# Design review: a minibinder against a tetratrico peptide repeat group 5 domain-containing protein

Target sequence: MEGLLKQAIQLREEGELLQSKEILVGLARFTKYPEVCYQCAWTHDAMGLEVEAAPYYERAIELGLEGESLRGAYIGLGSTYRVIGEYDKAIATLQAGLNRYPDDDVMKVFLAMAKYNINENEEAMKLLLELVVKIKGVEEFKKPILFYKDHLSEVFK

Starting binder sequence: HMTKEEKMEEKIQNFLQSFKELFGKLEQYEESGELTDETLEEVLDEIMESLQKYFRQKEELKNQ

The predicted pose of the binder on its target:
Amino acid sequence: MEGLLKQAIQLREEGELLQSKEILVGLARFTKYPEVCYQCAWTHDAMGLEVEAAPYYERAIELGLEGESLRGAYIGLGSTYRVIGEYDKAIATLQAGLNRYPDDDVMKVFLAMAKYNINENEEAMKLLLELVVKIKGVEEFKKPILFYKDHLSEVFK
Amino acid sequence: HMTKEEKMEEKIQNFLQSFKELFGKLEQYEESGELTDETLEEVLDEIMESLQKYFRQKEELKNQ
Repeated sequence: MEGLLKQAIQLREEGELLQSKEILVGLARFTKYPEVCYQCAWTHDAMGLEVEAAPYYERAIELGLEGESLRGAYIGLGSTYRVIGEYDKAIATLQAGLNRYPDDDVMKVFLAMAKYNINENEEAMKLLLELVVKIKGVEEFKKPILFYKDHLSEVFK
Repeated sequence: HMTKEEKMEEKIQNFLQSFKELFGKLEQYEESGELTDETLEEVLDEIMESLQKYFRQKEELKNQ
């Protein structure tokens, strides 16, 4: 099982998303490991299958995901809920993540965007202004942040 | 005569079909009460072998 999980991650990194997804869906069906569910959610997100990714993130957290993967799951699930227009769920998810990881700047960015989506614009701006003085470690999310900055009111389905 | 891209797509579909059949075997074991940690691991090993075959075929195609 661990070997297949590693190979599915490698397939995703190489751009073979369908093969990665099929392995991870199968593994998630027959195992109870939170990391399998997390990686399954991630591969669905990478394919633009956000509606399908959400339950896998939720399941991974329910199963007791920890560490860097748990941080990633809060970000992934919060972002997923926002993209599909579930703004209350996005805010609740990102706030729960920030209670656990209070210094996570990526979660604050997605929380600010979700606050904007529900017209809490002053709170959104406060979060973003706080980040202006701190943002050097979020390069892996730079592209989606810049994209969503220009598409704040758009709902993706 | 198939293009390189068409040959690659065929290899992908062949792997996906083999994977579907092997996970179907796990479903049958589950239904028949034959699914144990041991039989699960045996089928996962078969899936790994199918994946290794796919990687080998992909590498051979790149070297043409």

The site on this tetratrico peptide repeat protein lay in its mostly helical first thirty residues. Binder helix 1 ran along target Leu18, Gln19, Glu22, Ile23 and Gly26 to Arg29 and Phe30. Helix 2 ran back past target Met1, Leu4, Gln7 and Leu11 to the acidic Glu14 and Glu16. All structures and binding effects here were computed, and experiments might show something different.

## 1. p.Ile12Ala

Predicted affinity was higher with p.Ile12Ala, and this mutant became the parent sequence. Isoleucine and alanine alike only grazed target Gln19, but further along helix 1, binder Phe23 gained packing against target Arg29, and binder Glu30 against target Phe30. The smaller side chain may have let the helix settle differently.

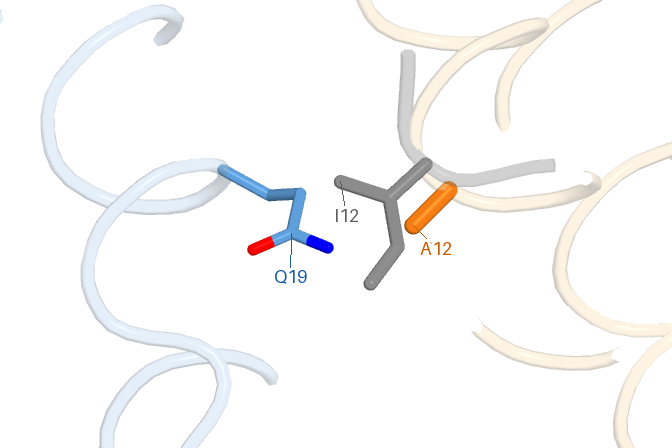
Binder p.Ile12Ala beside target Gln19, with the old side chain gray, the new one orange and the target blue. The close-ups each come from a single predicted structure, whose polar contacts are dashed; the text follows the consensus of the predictions, so the two can differ.

## 2. p.Glu30His

Computed binding went down sharply with p.Glu30His, which was discarded. Binder Glu30, late in helix 1, had formed a salt bridge with target Arg29 and rested against Phe30. The mutant could not be placed reliably, perhaps because a rigid ring fitted poorly where a flexible polar chain had been.

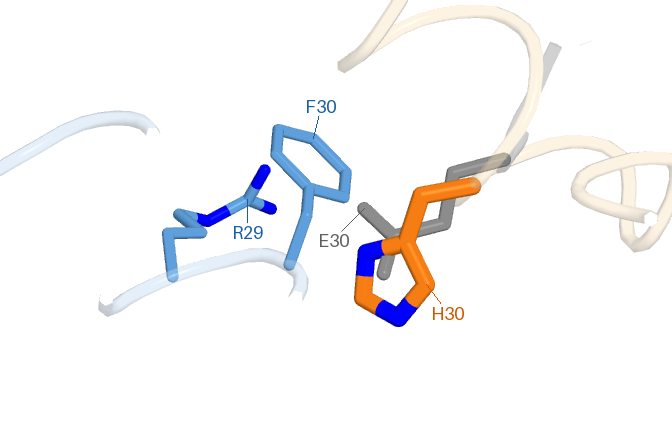
Binder p.Glu30His laid onto the parent's pose, with target Arg29 and Phe30.

## 3. p.Phe15Tyr, p.Glu30Ile and p.Leu40Met

Together, p.Phe15Tyr, p.Glu30Ile and p.Leu40Met gave far lower predicted affinity, and none was kept. Binder Phe15 had covered target Gln19 and Ile23, while binder Glu30 had paired with target Arg29 and binder Leu40 had brushed target Phe30. An added hydroxyl near a hydrophobic surface or a branched hydrocarbon beside arginine could have been costly, but no dependable pose emerged and no single mutation could be blamed.

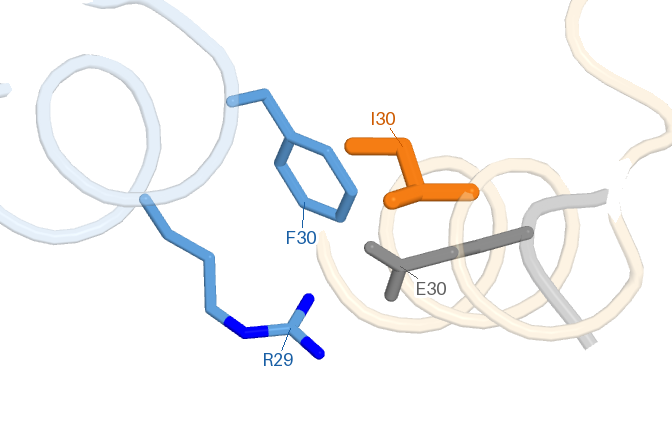
Binder p.Glu30Ile overlaid on the parent's pose, near target Arg29 and Phe30.

## 4. p.Leu40Val

With p.Leu40Val, computed binding fell steeply, so the parent sequence stood. Valine lost the faint contact that this helix 2 leucine had made with target Phe30, and binder Phe23 came away from target Arg29. Leucine's length may have supported neighboring side chains, since its own contact seemed too slight to explain the drop.

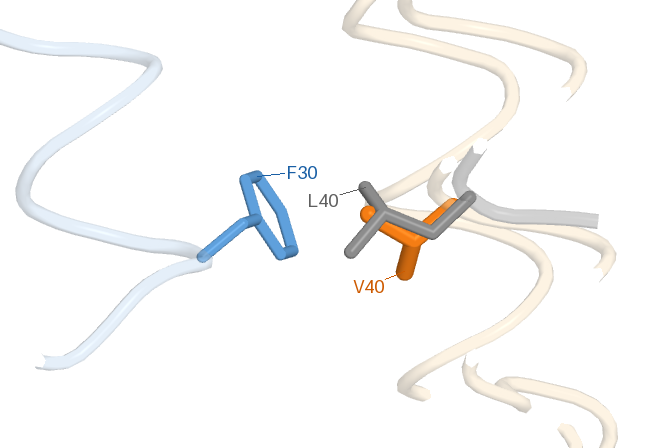
Binder p.Leu40Val with target Phe30.

## 5. p.Leu26Asp, p.Leu51Ile and p.Lys58Asn

The mutant carrying p.Leu26Asp, p.Leu51Ile and p.Lys58Asn had much lower predicted affinity and was set aside. Binder Leu26 had lain against target Phe30, binder Leu51 against target Gln7 and Ile23, and binder Lys58 had formed salt bridges with target Glu14 and Glu16. The new binding geometry was uncertain. Placing an acid against an aromatic ring and removing a complementary charge were both plausible causes, though neither was tested alone.

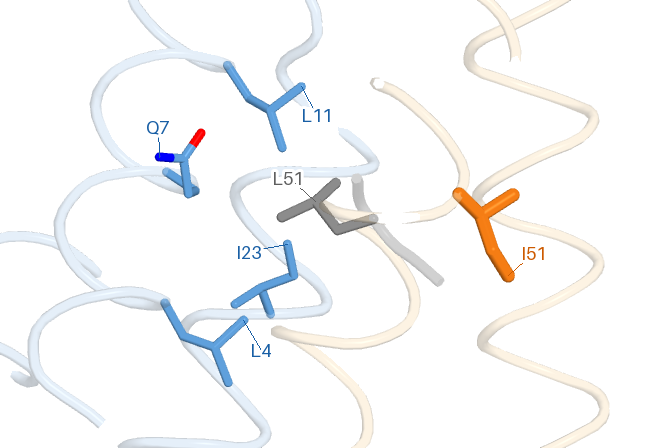
Binder p.Leu51Ile superimposed on the parent's pose, with target Leu4, Gln7, Leu11 and Ile23.

## 6. p.Glu27His

Predicted affinity was far lower after p.Glu27His, and glutamate stayed. This helix 1 residue had only skimmed target Phe30, yet the mutant had no reliable placement. The contacts did not explain so large a loss.

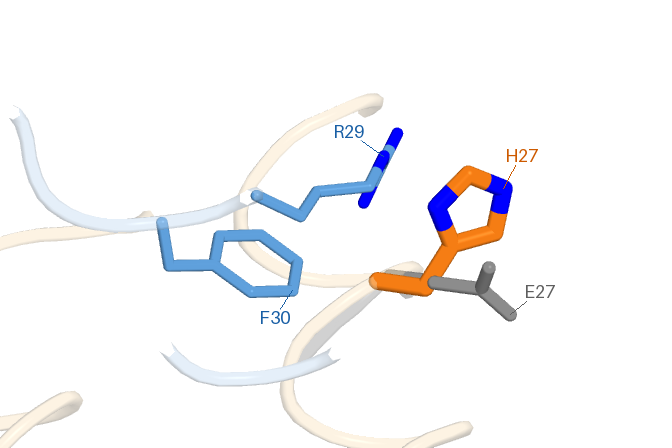
Binder p.Glu27His laid onto the parent's pose, beside target Arg29 and Phe30.

## 7. p.Phe55Asn

Computed binding went up with p.Phe55Asn, which was carried forward. The helix 2 phenylalanine had packed against target Gln7 and Leu11, whereas asparagine formed a hydrogen bond with Gln7. Elsewhere, binder Glu27 settled onto target Phe30 and binder Leu51 left target Ile23. Pairing two amides may have suited this spot better than covering it with a ring.

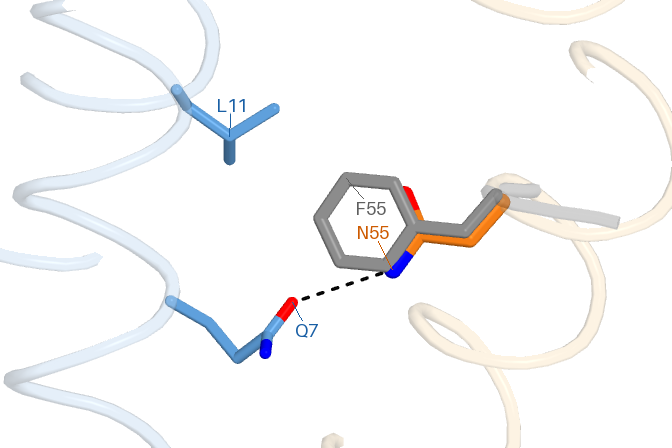
Binder p.Phe55Asn with target Gln7 and Leu11.

## 8. p.Tyr54Leu

The p.Tyr54Leu mutation lowered predicted affinity greatly and was dropped. From helix 2, tyrosine had hydrogen-bonded to target Glu16 and Gln19 while leaning on Glu16. Leucine, shorter and without a hydroxyl, scarcely reached Gln19. Binder Phe15 also lost target Gln19, and binder Glu27 and Glu30 lost their packing against target Phe30, suggesting that the tyrosine helped position the whole binder.

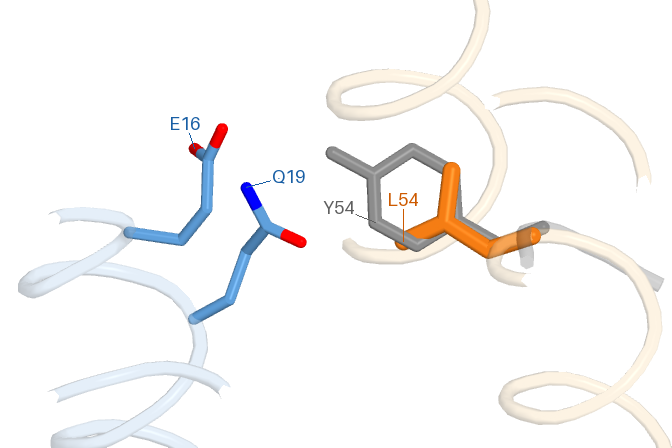
Binder p.Tyr54Leu with target Glu16 and Gln19.

## 9. p.Leu16Phe

Computed binding went down with p.Leu16Phe, so leucine was retained. Both side chains reached from helix 1 to target Leu18, Gln19 and Glu22, but in the mutant, binder Glu30 no longer rested on target Phe30. The bulkier ring found no new partner and may have nudged the helix out of place.

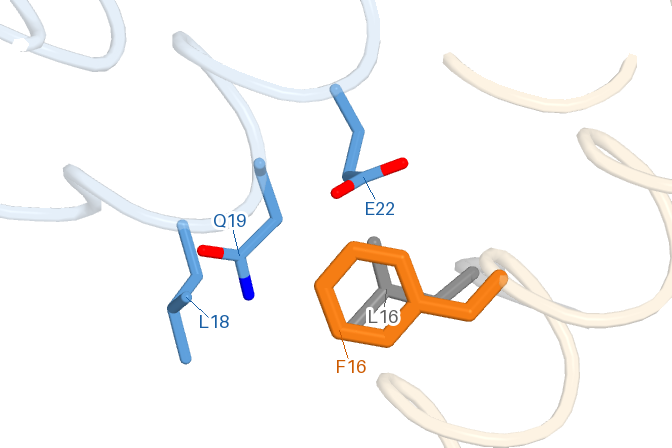
Binder p.Leu16Phe beside target Leu18, Gln19 and Glu22.

## 10. p.Phe23Ser, p.Leu40Val and p.Asn55Thr

Combining p.Phe23Ser, p.Leu40Val and p.Asn55Thr left predicted affinity far lower, and the parent sequence remained. Binder Phe23 had spread over target Gly26, Arg29 and Phe30, while serine hardly met Phe30. Binder Thr55 lost the hydrogen bond to target Gln7, and binder Val40 made no lasting contact. Binder Glu27 shifted from target Phe30 to Arg29, binder Glu30 also left Phe30, and binder Leu44 left target Met1. Because p.Leu40Val had been very damaging alone, the cost of the other two mutations was unclear.

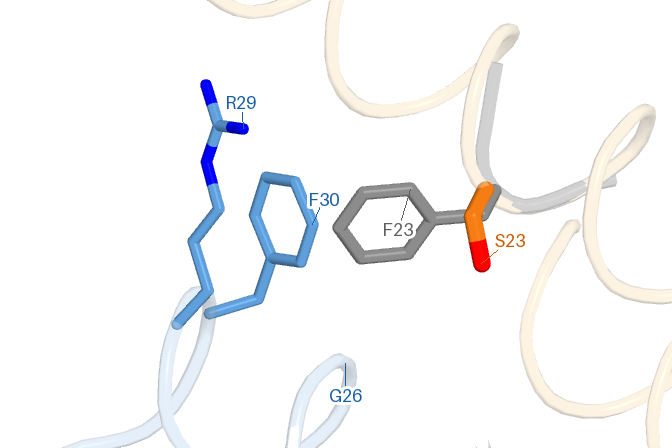
Binder p.Phe23Ser with target Gly26, Arg29 and Phe30.

## 11. p.Lys20His

Predicted affinity was about the same with p.Lys20His, which was not adopted. The helix 1 lysine had no consistent partner, whereas histidine hydrogen-bonded to target Glu22. Binder Glu27 meanwhile lost its packing against target Phe30, which may have offset any gain.

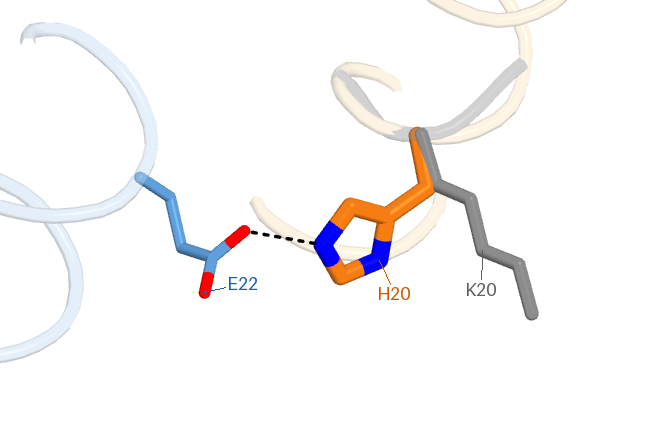
Binder p.Lys20His with target Glu22.

## 12. p.Glu5Ala, p.Phe19Leu and p.Leu51Val

With p.Glu5Ala, p.Phe19Leu and p.Leu51Val, computed binding rose, and all three entered the parent sequence. Binder position 5 had no steady contact before or after. Binder Leu19 kept target Ile23 but gave up Glu22, and binder Val51 still lay against target Gln7. Target Ile23 also gained binder Phe23 as a partner and lost binder Phe15. Smaller side chains may have allowed better packing around that isoleucine, although the credit could not be divided among the mutations.

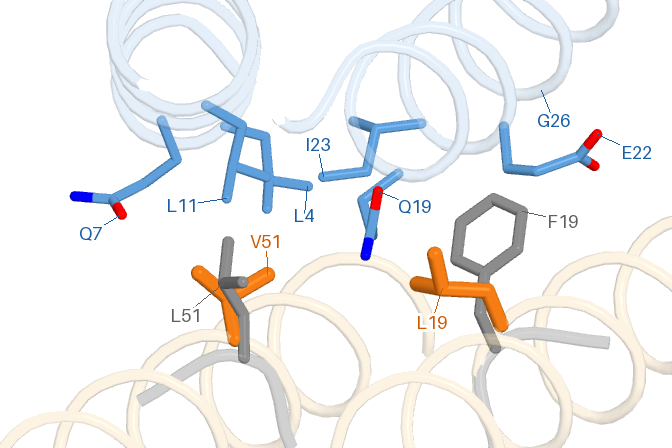
Binder p.Leu51Val and p.Phe19Leu among target residues including Gln7, Glu22 and Ile23.

## 13. p.Glu27Phe

Computed binding held roughly level with p.Glu27Phe, and the parent sequence was kept. Glutamate had packed against target Phe30, and phenylalanine reached both Phe30 and Arg29. An aromatic ring can stack on either, so the contacts did not show why the extra coverage brought no benefit.

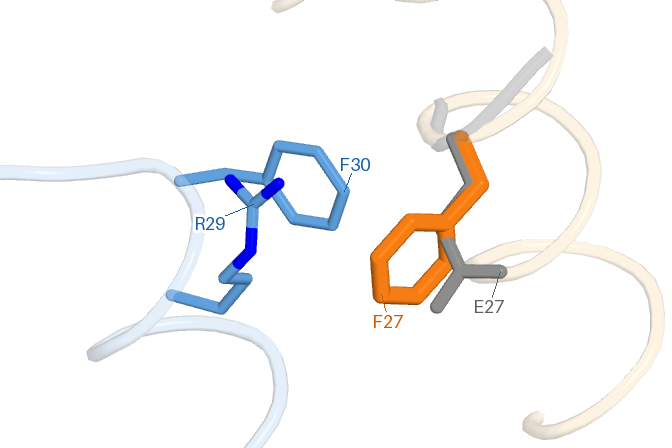
Binder p.Glu27Phe with target Arg29 and Phe30.

## 14. p.Glu30Gln

The p.Glu30Gln mutation left predicted affinity essentially unchanged and was not carried forward. Glutamine traded the salt bridge with target Arg29 for packing against target Phe30, which lost binder Glu27 and Leu35. The charge therefore seemed dispensable in this background. Given the histidine result, a flexible polar side chain of glutamate's shape may have mattered more.

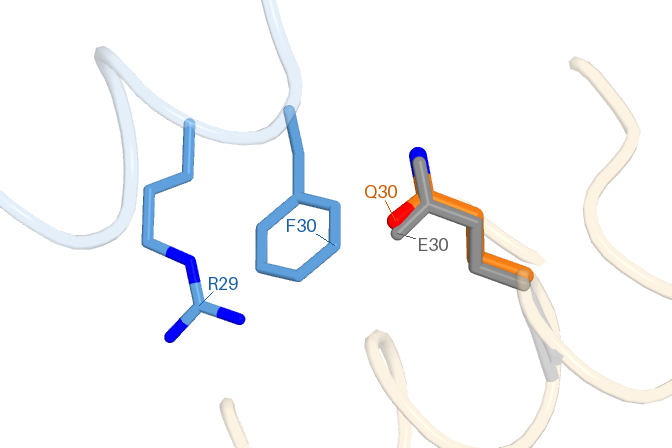
Binder p.Glu30Gln beside target Arg29 and Phe30.

## 15. p.Tyr54Val

Computed binding dropped heavily with p.Tyr54Val, so tyrosine stayed. No trustworthy pose was obtained, and valine's short nonpolar side chain could not have supplied the hydrogen bonds to target Glu16 and Gln19. As with leucine, the loss might have reflected the missing hydroxyl, the missing ring or both.

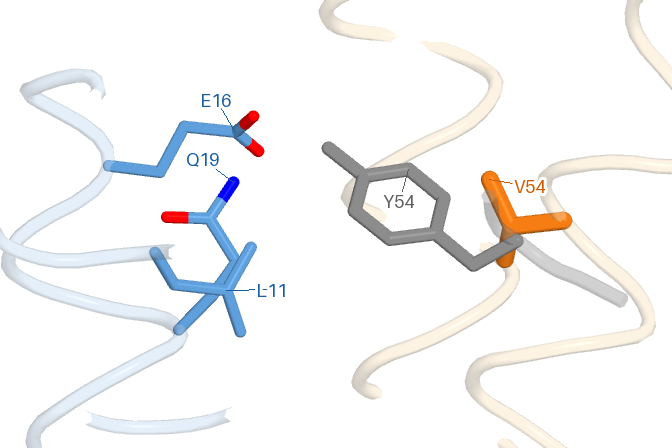
Binder p.Tyr54Val overlaid on the parent's pose, with target Leu11, Glu16 and Gln19.

## 16. p.Met48Leu

Predicted affinity hardly moved with p.Met48Leu, and methionine was retained. It had stretched from helix 2 across target Gly3, Leu4 and Gln7, while leucine met only Leu4. That shared hydrophobic contact was probably the useful one.

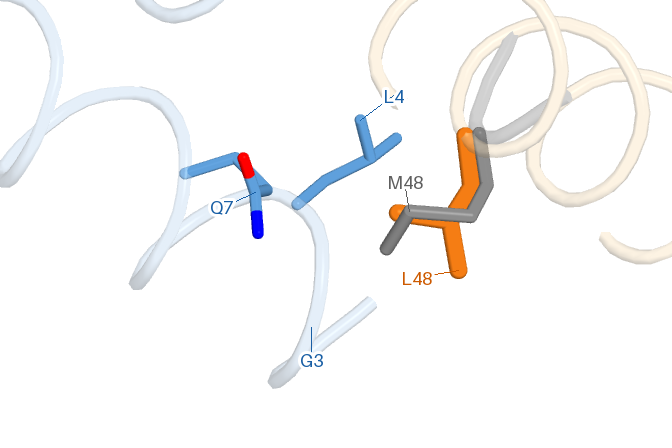
Binder p.Met48Leu with target Gly3, Leu4 and Gln7.

## The final design and what the target favored

The best design was mutant 12, whose predicted affinity was far higher than that of the starting binder. It carried p.Glu5Ala, p.Ile12Ala, p.Phe19Leu, p.Leu51Val and p.Phe55Asn.

Final binder sequence: HMTKAEKMEEKAQNFLQSLKELFGKLEQYEESGELTDETLEEVLDEIMESVQKYNRQKEELKNQ

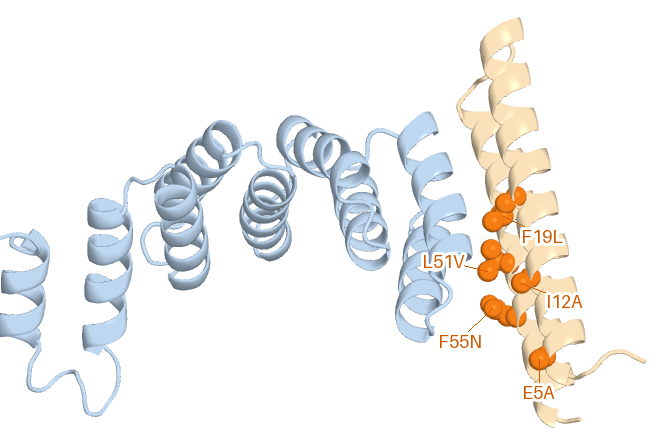
The final complex, with the target pale blue, the binder pale orange and side chains that differ from the start as orange spheres.

Along helix 1 and the loop, the predictions favored well-fitted hydrophobic side chains. Binder Leu16 lay against target Leu18, Gln19 and Glu22, binder Leu19 and Phe23 covered target Ile23, and binder Phe23, Leu26 and Leu35 surrounded target Phe30. Binder position 30 accepted glutamate or glutamine, and position 27 glutamate or phenylalanine.

Along helix 2, they favored nonpolar residues at 44, 47 and 48 over target Leu4, followed by polar partners: binder Tyr54 for target Glu16 and Gln19, binder Asn55 for target Gln7, and binder Lys58 for target Glu14 and Glu16. Several of these positions, including 23, 26 and 58, were never mutated alone, so their roles were less certain.

The clearest things to avoid in the binder, by these predictions, were leucine or valine at 54, valine at 40, histidine at 27 or 30 and, less severely, phenylalanine at 16.